# Shaping a nanobody around a helical glutamine

A glutamine on one of the target's helices lies within reach of all three binding loops (CDRs) of the starting nanobody. The target is an ANTAR domain-containing response regulator from Burkholderia, possibly just one domain of it. Every structure and binding effect described here is predicted by computation, not measured.

Target sequence: MILAVRPDLLHLSIPWLEDDARPPLIAVTTYESPTILELMLRIDAQSAVTTPVRSFGLLSAMALACHQSRRHDEYRRRIAQLEQRVMSARTLQEAKTLLMQHNAISEEEAYQQIRSQAMERRISINQLAEQIMHAHALLKR

Starting nanobody: EVQLVESGGGLVQTGDSLRLSCAASGSISSFASMAWFRQAPGKQRELVARVFGESSTAYADFAKVRFTISRDTAKQTVYLQMSSLRPEDTAVYYCAVFELLDSYWGQGTQVTVSS

A model of the two together, with the target as the first chain:
Amino acid sequence: MILAVRPDLLHLSIPWLEDDARPPLIAVTTYESPTILELMLRIDAQSAVTTPVRSFGLLSAMALACHQSRRHDEYRRRIAQLEQRVMSARTLQEAKTLLMQHNAISEEEAYQQIRSQAMERRISINQLAEQIMHAHALLKR
Amino acid sequence: EVQLVESGGGLVQTGDSLRLSCAASGSISSFASMAWFRQAPGKQRELVARVFGESSTAYADFAKVRFTISRDTAKQTVYLQMSSLRPEDTAVYYCAVFELLDSYWGQGTQVTVSS
């Protein structure tokens, strides 16, 4: 996506610029001022070109914008994967603790019981831990 | 659904030995926890011993020396060998099976130890 960046853009609210799912942004400017540089950083432009637009300048700006967009998407995927792993680990620990108290067994025995039942039901350990915690929440109500 | 049937209770004298059995009907995972509890008149039900898997055992303090829990996985049966019985061991003994949030209890067997 290509956007002309001018000083009057400072006073506009453009909701799609703040959308995390927007296409890679290439800023186009005639102006060489600190205000325009600050604005290009504020809108999180991936690349920039000056007018008049030349084919190599545009090609280079497009290549850099795509590269940065791919790196940004990689980081987002890694963060989501890590968050899921943390949440899954917390749920598994909660399920073990619940079974230790409910069944008067050790943490290792609670884990072995979860693992055995997950294997029998052909689901993951984390999926069974979630089911245990969900069932427990329903029983408490 | 699992059903539990206790047997082996009765009247014995101080110093005698007694073996309780608990047979399970239905399918029990080898990773279920199987346990003996007891309840004396006017008292709360208390854990006596439990076995997890084939041989991972735990005992209440009063049972550590005199009682032995064991499991026959092929027969789906848990045993409580009680020795050097005392009048304070007089109670209804219950078998229980625990797996995840499920618990199953037998109806109990009376053990009475006379002086």
């Amino acid at each position: 996506m290509i956007l002309a960046v001018r000083p009057d853009l400072l006073h506009l609210s453009i909701p799609w610029l703040e959308d995390d799912a927007r296409p890679p942004l290439i800023a186009v400017t005639t102006y060489e001022s600190p205000t325009i540089l600050e604005l290009m950083l504020r809108i999180d432009a991936q690349s920039a070109v000056t007018t008049p637009v030349r084919s190599f300048g545009l090609l280079s700006a497009m290549a850099l914008a795509c590269h940065q967009s791919r790196r940004h998407d990689e980081y987002r995927r890694r963060i989501a994967q890590l968050e899921q792993r943390v949440m899954s680990a917390r749920t598994l620990q909660e399920a073990k603790t619940l079974l230790m108290q409910h069944n008067a067994i050790s943490e290792e025995e609670a884990y072995q019981q979860i693992r055995s039942q997950a294997m029998e039901r052909r689901i993951s350990i984390n999926q069974l831990a979630e089911q245990i915690m969900h069932a427990h929440a329903l029983l408490k109500r | 659904e699992v059903q539990l049937v206790e047997s082996g209770g009765g009247l014995v004298q101080t110093g005698d030995s007694l073996r309780l059995s608990c047979a399970a009907s239905g399918s029990i995972s080898s990773f279920a926890s199987m346990a003996w509890f007891r309840q004396a008149p006017g008292k709360q039900r208390e854990l006596v011993a439990r076995v997890f898997g084939e041989s991972s055992t735990a005992y209440a303090d009063f049972a550590k020396v005199r009682f032995t829990i064991s499991r026959d996985t092929a027969k789906q049966t848990v045993y409580l060998q009680m020795s050097s019985l005392r009048p304070e061991d007089t109670a209804v003994y219950y078998c229980a099976v625990f797996e995840l949030l499920d618990s199953y209890w037998g109806q109990g067997t009376q053990v009475t130890v006379s002086s």

Numbering runs sequentially along each chain, without an antibody scheme. The glutamine is target Q113, which hydrogen-bonds to the backbone of binder F31, F98 and L100. Each mutant is built on the current lead, initially the starting nanobody, and compared with it.

## S56→V and L100→T

What follows from S56→V in CDR2 together with L100→T in CDR3? Computed binding goes down sharply, and no reliable bound structure emerges. Binder S56 donated a hydrogen bond to target E109, which valine's side chain cannot do. Binder L100 lay against target Q113, Q117 and L128, and threonine is shorter and more polar. Either loss could matter.

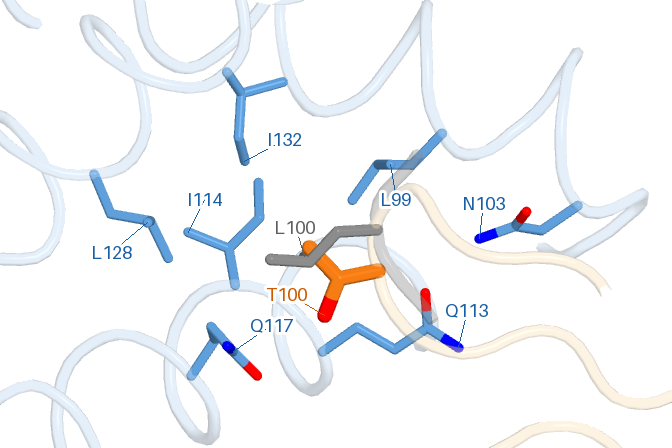
L100→T near target Q113, Q117 and L128, with the old side chain gray, the new one orange and target residues blue. These views use one predicted model apiece and draw its polar contacts as dashes; some don't hold up in repeat predictions, and the text doesn't count them.

## F31→H, A32→L and L100→R

How do F31→H and A32→L in CDR1 fare alongside L100→R? The calculation strongly disfavors them and cannot place the nanobody with confidence. Binder F31 rested on target Q112 and S116, while A32 only grazed Q113. Arginine brings charge to the leucine's partly nonpolar site, a plausible problem that this combination cannot isolate.

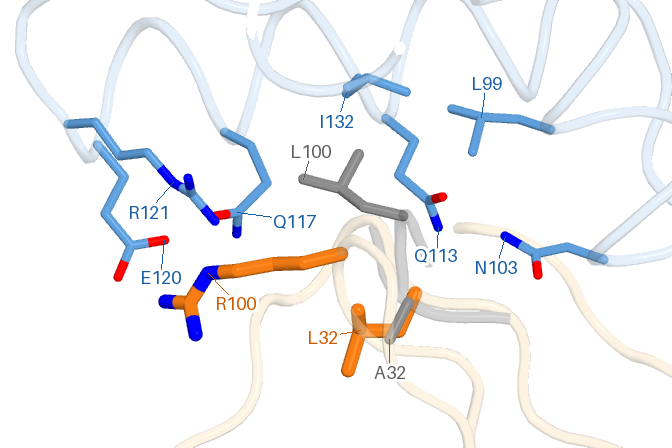
L100→R and A32→L, laid onto the earlier design's pose, near target N103, Q113, Q117 and R121.

## L100→G

What if L100→G removes that side chain, with nothing else changed? Computed binding falls steeply, again without a dependable pose. Glycine could still make the backbone hydrogen bonds to target N103 and Q113, so the leucine probably contributes by filling space and holding the loop in shape.

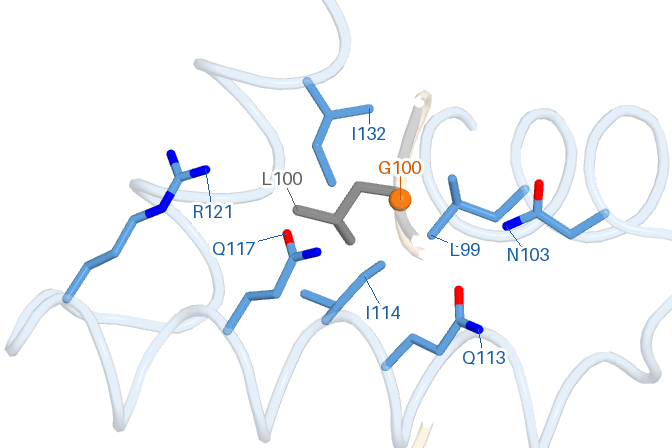
L100→G near target L99, N103, Q113 and Q117.

## F52→V

Does F52→V, in CDR2, make a difference? Computed binding is about the same, and the current lead stays. The ring touched target E109, Q112 and Q113. Valine keeps only E109, while binder F31 settles against Q113, so the ring appears dispensable.

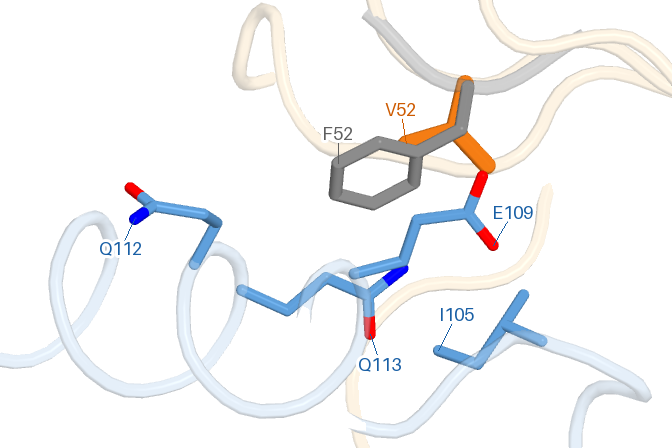
F52→V near target E109, Q112 and Q113.

## F98→W and L100→S

How does CDR3 respond to F98→W with L100→S? The pair is heavily disfavored by the calculation, leaving no trustworthy complex. Tryptophan enlarges a ring that sat against target N103. Serine gives up most of the leucine's bulk, which could suffice as an explanation given the glycine result.

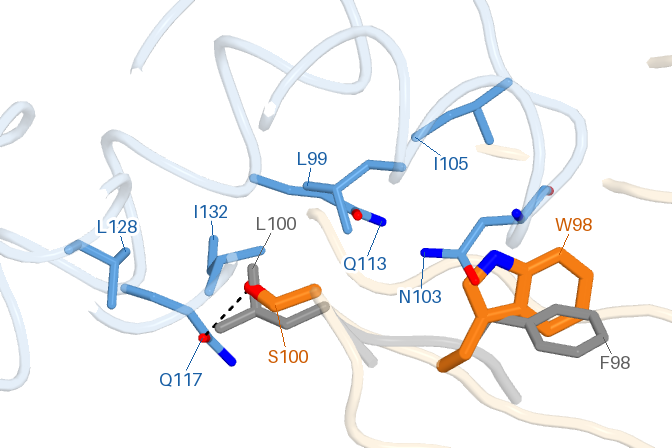
L100→S and F98→W near target N103, Q113 and L128.

## S27→N

What does S27→N do in CDR1? Computed binding holds roughly level, and the replacement is not kept. Neither side chain makes a lasting contact with the target in this setting.

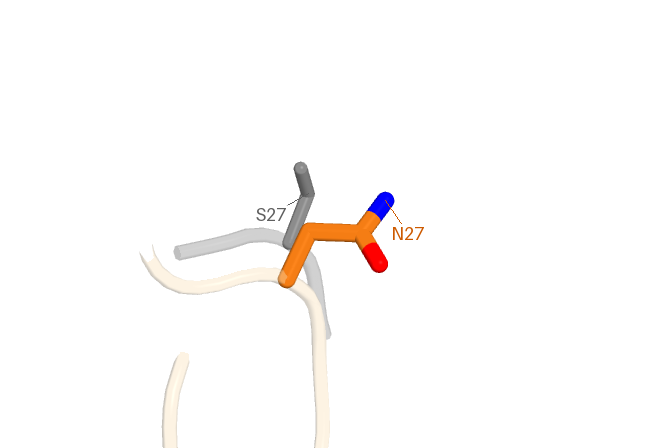
S27→N, with no target residue close enough to draw.

## F31→M

What happens when F31→M exchanges a CDR1 ring for a flexible chain? The calculation has no real preference, so F31 stays. Methionine loses target Q112 but retains the contact with S116 and the backbone bond to Q113. This position seems not to need an aromatic group.

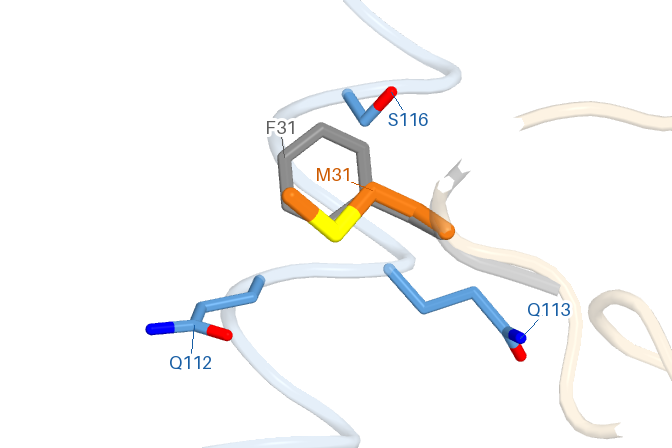
F31→M near target Q112, Q113 and S116.

## R50→Q and F52→K

What comes of moving CDR2's positive charge with R50→Q and F52→K? Computed binding goes down. Binder R50 formed a salt bridge with target E109 and a hydrogen bond to the A104 backbone, whereas glutamine merely brushes N103. The lysine takes over the A104 bond and lies along target I105 and E109, but forms no salt bridge. Binder F98 also leaves target N103, and small gains elsewhere apparently do not compensate.

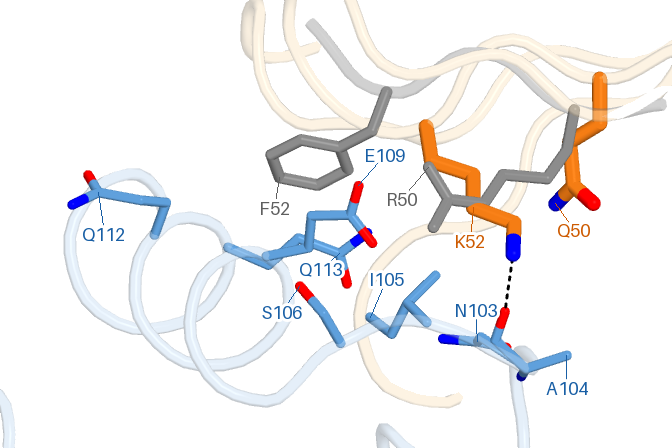
F52→K and R50→Q near target A104, I105 and E109.

## F31→L and L100→V

Where do the nonpolar replacements F31→L and L100→V leave the design? Computed binding drops far, and the docking becomes uncertain. Since binder position 31 accepts methionine, suspicion falls on the valine, though it is not tested alone. It is hydrophobic but may be too short to reach target L128.

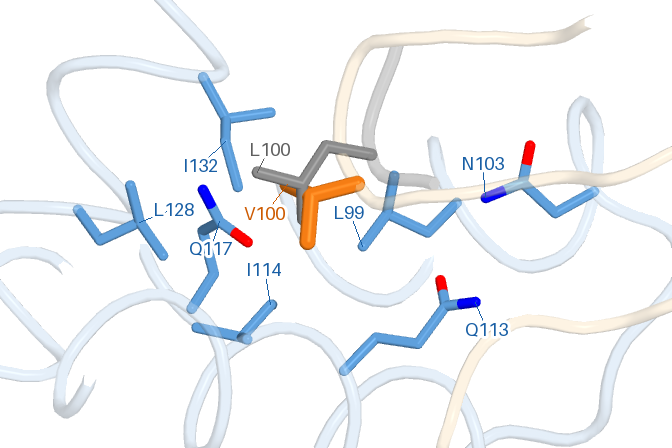
L100→V near target Q113, Q117 and L128.

## F31→T and E99→I

What is the effect of F31→T in CDR1 with E99→I in CDR3? Computed binding goes up, and this mutant becomes the current lead. Threonine preserves the backbone bond to target Q113 and adds a hydrogen bond to S116, which phenylalanine's ring could not offer. Isoleucine gives up the glutamate's contact with target Q113 and hydrogen bond to Q117, yet still rests on Q117. Binder L100 now also reaches target L99. Either replacement, or both, may account for the gain.

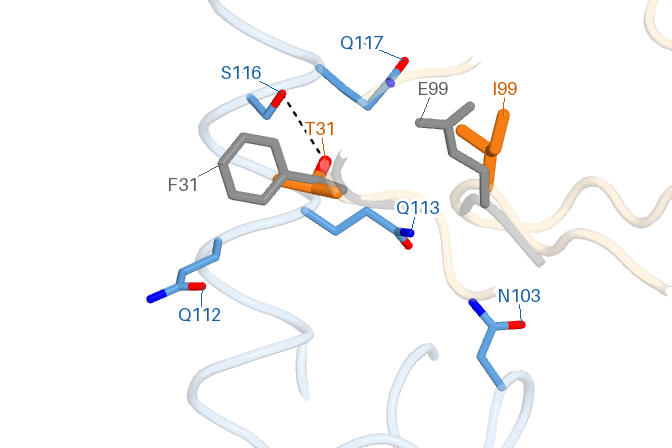
F31→T and E99→I near target Q113, S116 and Q117.

## F52→V and S56→N

How does F52→V behave when joined by S56→N in CDR2? The calculation disfavors this mutant. Valine again loses target Q112 and Q113, while asparagine maintains the hydrogen bond to E109. Valine alone was neutral, but with binder F31 nearby. The contacts do not show whether the asparagine or the changed surroundings are responsible.

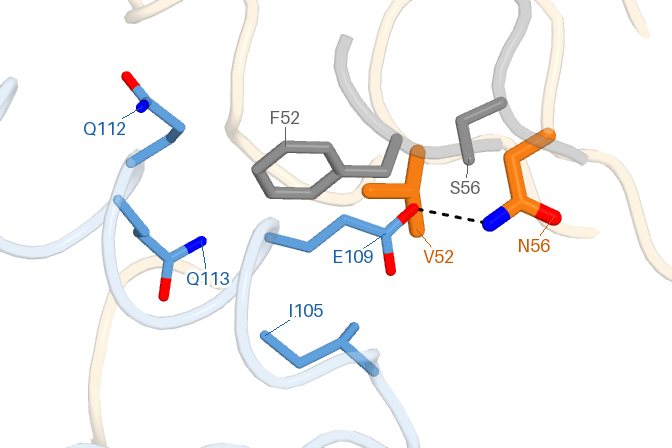
F52→V and S56→N near target E109, Q112 and Q113.

## S27→N, S33→I and F52→V

What about S27→N and S33→I in CDR1, combined with F52→V? This mutant is favored by the calculation, and all three replacements pass into the current lead. Binder S33 scarcely met the target, but isoleucine nestles against N103 and I105. Valine now touches target I105 as well as E109, suggesting a small hydrophobic cluster, and binder N27 just reaches target E120.

The gain comes although binder R50 loses its salt bridge and F98 slips off target N103. Isoleucine is a plausible source, since the other replacements were individually neutral on the starting nanobody, but it is never tested alone.

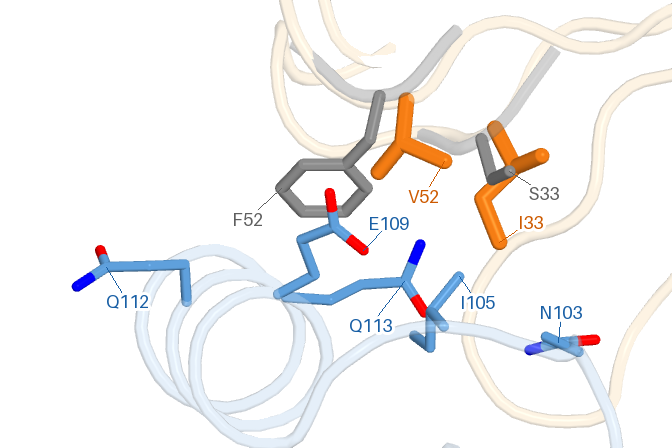
F52→V and S33→I near target N103, I105 and E109.

## A32→E

What does a negative charge in CDR1, from A32→E, bring? Computed binding declines. Alanine only skimmed target Q113. Glutamate gains a hydrogen bond to target Q117 but sits close to the like-charged E120, and binder T31 loses its backbone bond to Q113. Repulsion and the lost bond probably outweigh the new one.

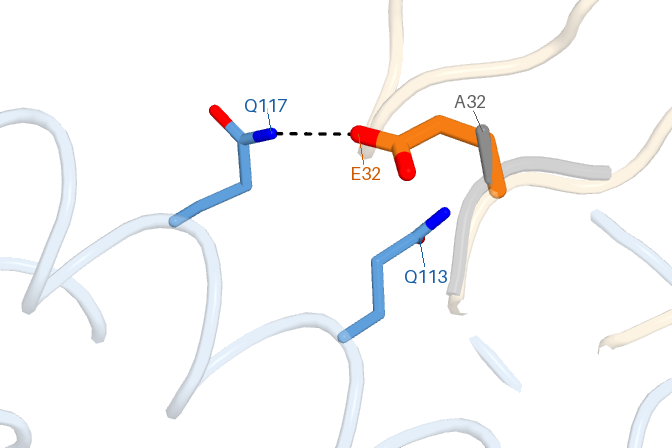
A32→E near target Q113 and Q117.

## S29→T

Does the methyl group added by S29→T in CDR1 matter? Computed binding rises, making this mutant the current lead. Threonine keeps the serine's hydrogen bond to target S116 and also presses against that residue. Binder N27 now hydrogen-bonds to target E120, perhaps because the branched side chain steadies the loop.

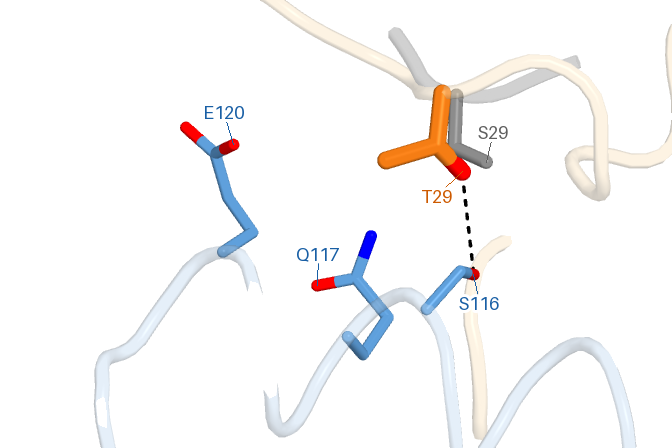
S29→T near target S116, Q117 and E120.

## N27→A, A32→G and F98→L

How does the calculation treat three smaller side chains, N27→A and A32→G in CDR1 and F98→L in CDR3? It disfavors the set. Alanine loses the bond to target E120, glycine may loosen the loop, and binder T31 no longer leans on target Q113. Leucine keeps the backbone bond to Q113 and touches target N103. Binder R50 even regains its salt bridge, which is evidently not enough.

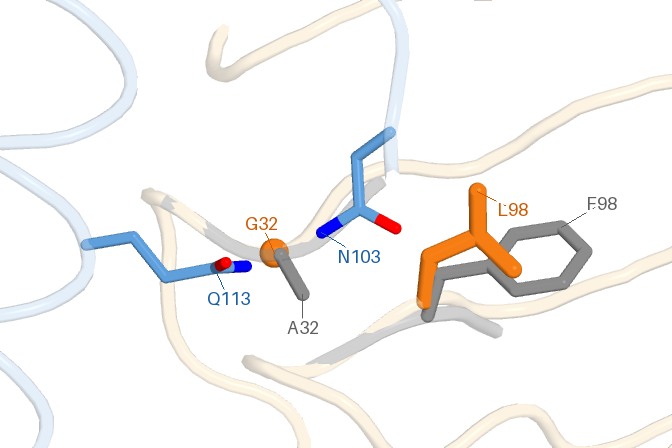
F98→L and A32→G near target N103 and Q113.

## N27→Q, T29→V and I99→F

What results from N27→Q and T29→V in CDR1, plus I99→F in CDR3? Computed binding goes down. Glutamine fails to hold target E120, and valine, shaped like threonine but lacking its hydroxyl, loses the bond to S116. Phenylalanine covers target Q113 and Q117, but binder L100 withdraws from target L128 and I132. Any of these losses could contribute.

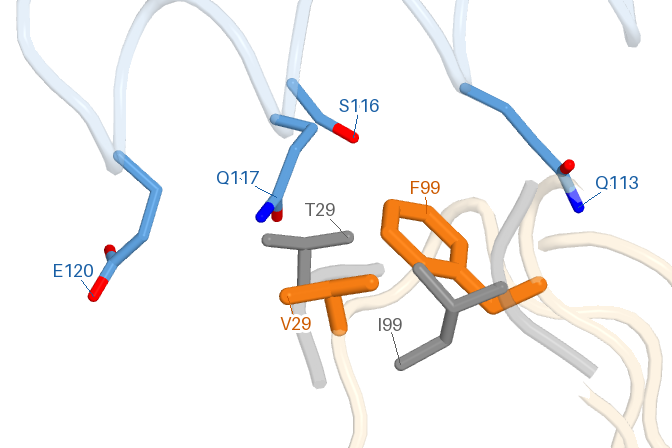
I99→F and T29→V near target Q113, S116, Q117 and E120.

## What this target wants from a binder

The best design overall carries S27→N, S29→T, F31→T, S33→I, F52→V and E99→I. The calculation favors it greatly over the start, and its predicted interface is moderately confident.

Final nanobody: EVQLVESGGGLVQTGDSLRLSCAASGNITSTAIMAWFRQAPGKQRELVARVVGESSTAYADFAKVRFTISRDTAKQTVYLQMSSLRPEDTAVYYCAVFILLDSYWGQGTQVTVSS

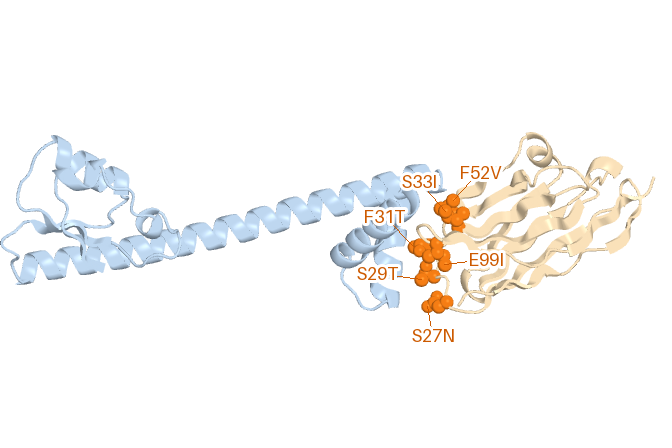
The final complex, with the target pale blue, the binder pale orange and side chains that differ from the start as orange spheres.

Above all, the predictions favor leucine at binder position 100. It fits among target L99, Q113, I114, Q117, L128 and I132, while its backbone bonds to N103 and Q113. Binder L101, never varied, extends the hydrophobic contact to target L98, L99, H102, I132 and H136.

Around this core, they favor compact polar side chains in CDR1: threonines at 29 and 31 facing target S116, and asparagine at 27 facing E120. Branched nonpolar residues suit binder positions 33 and 52, beside target I105, and position 99, against Q117, although those gains come only in combinations. Binder R50 bonds to the target backbone at N103 and A104, and S56 to the E109 side chain, while the salt bridge appears optional.

The predictions argue against short, polar or charged substitutes for binder L100, an acid at position 32 near target E120, and replacements that sacrifice CDR1's hydrogen bonds to target Q113, S116 and E120.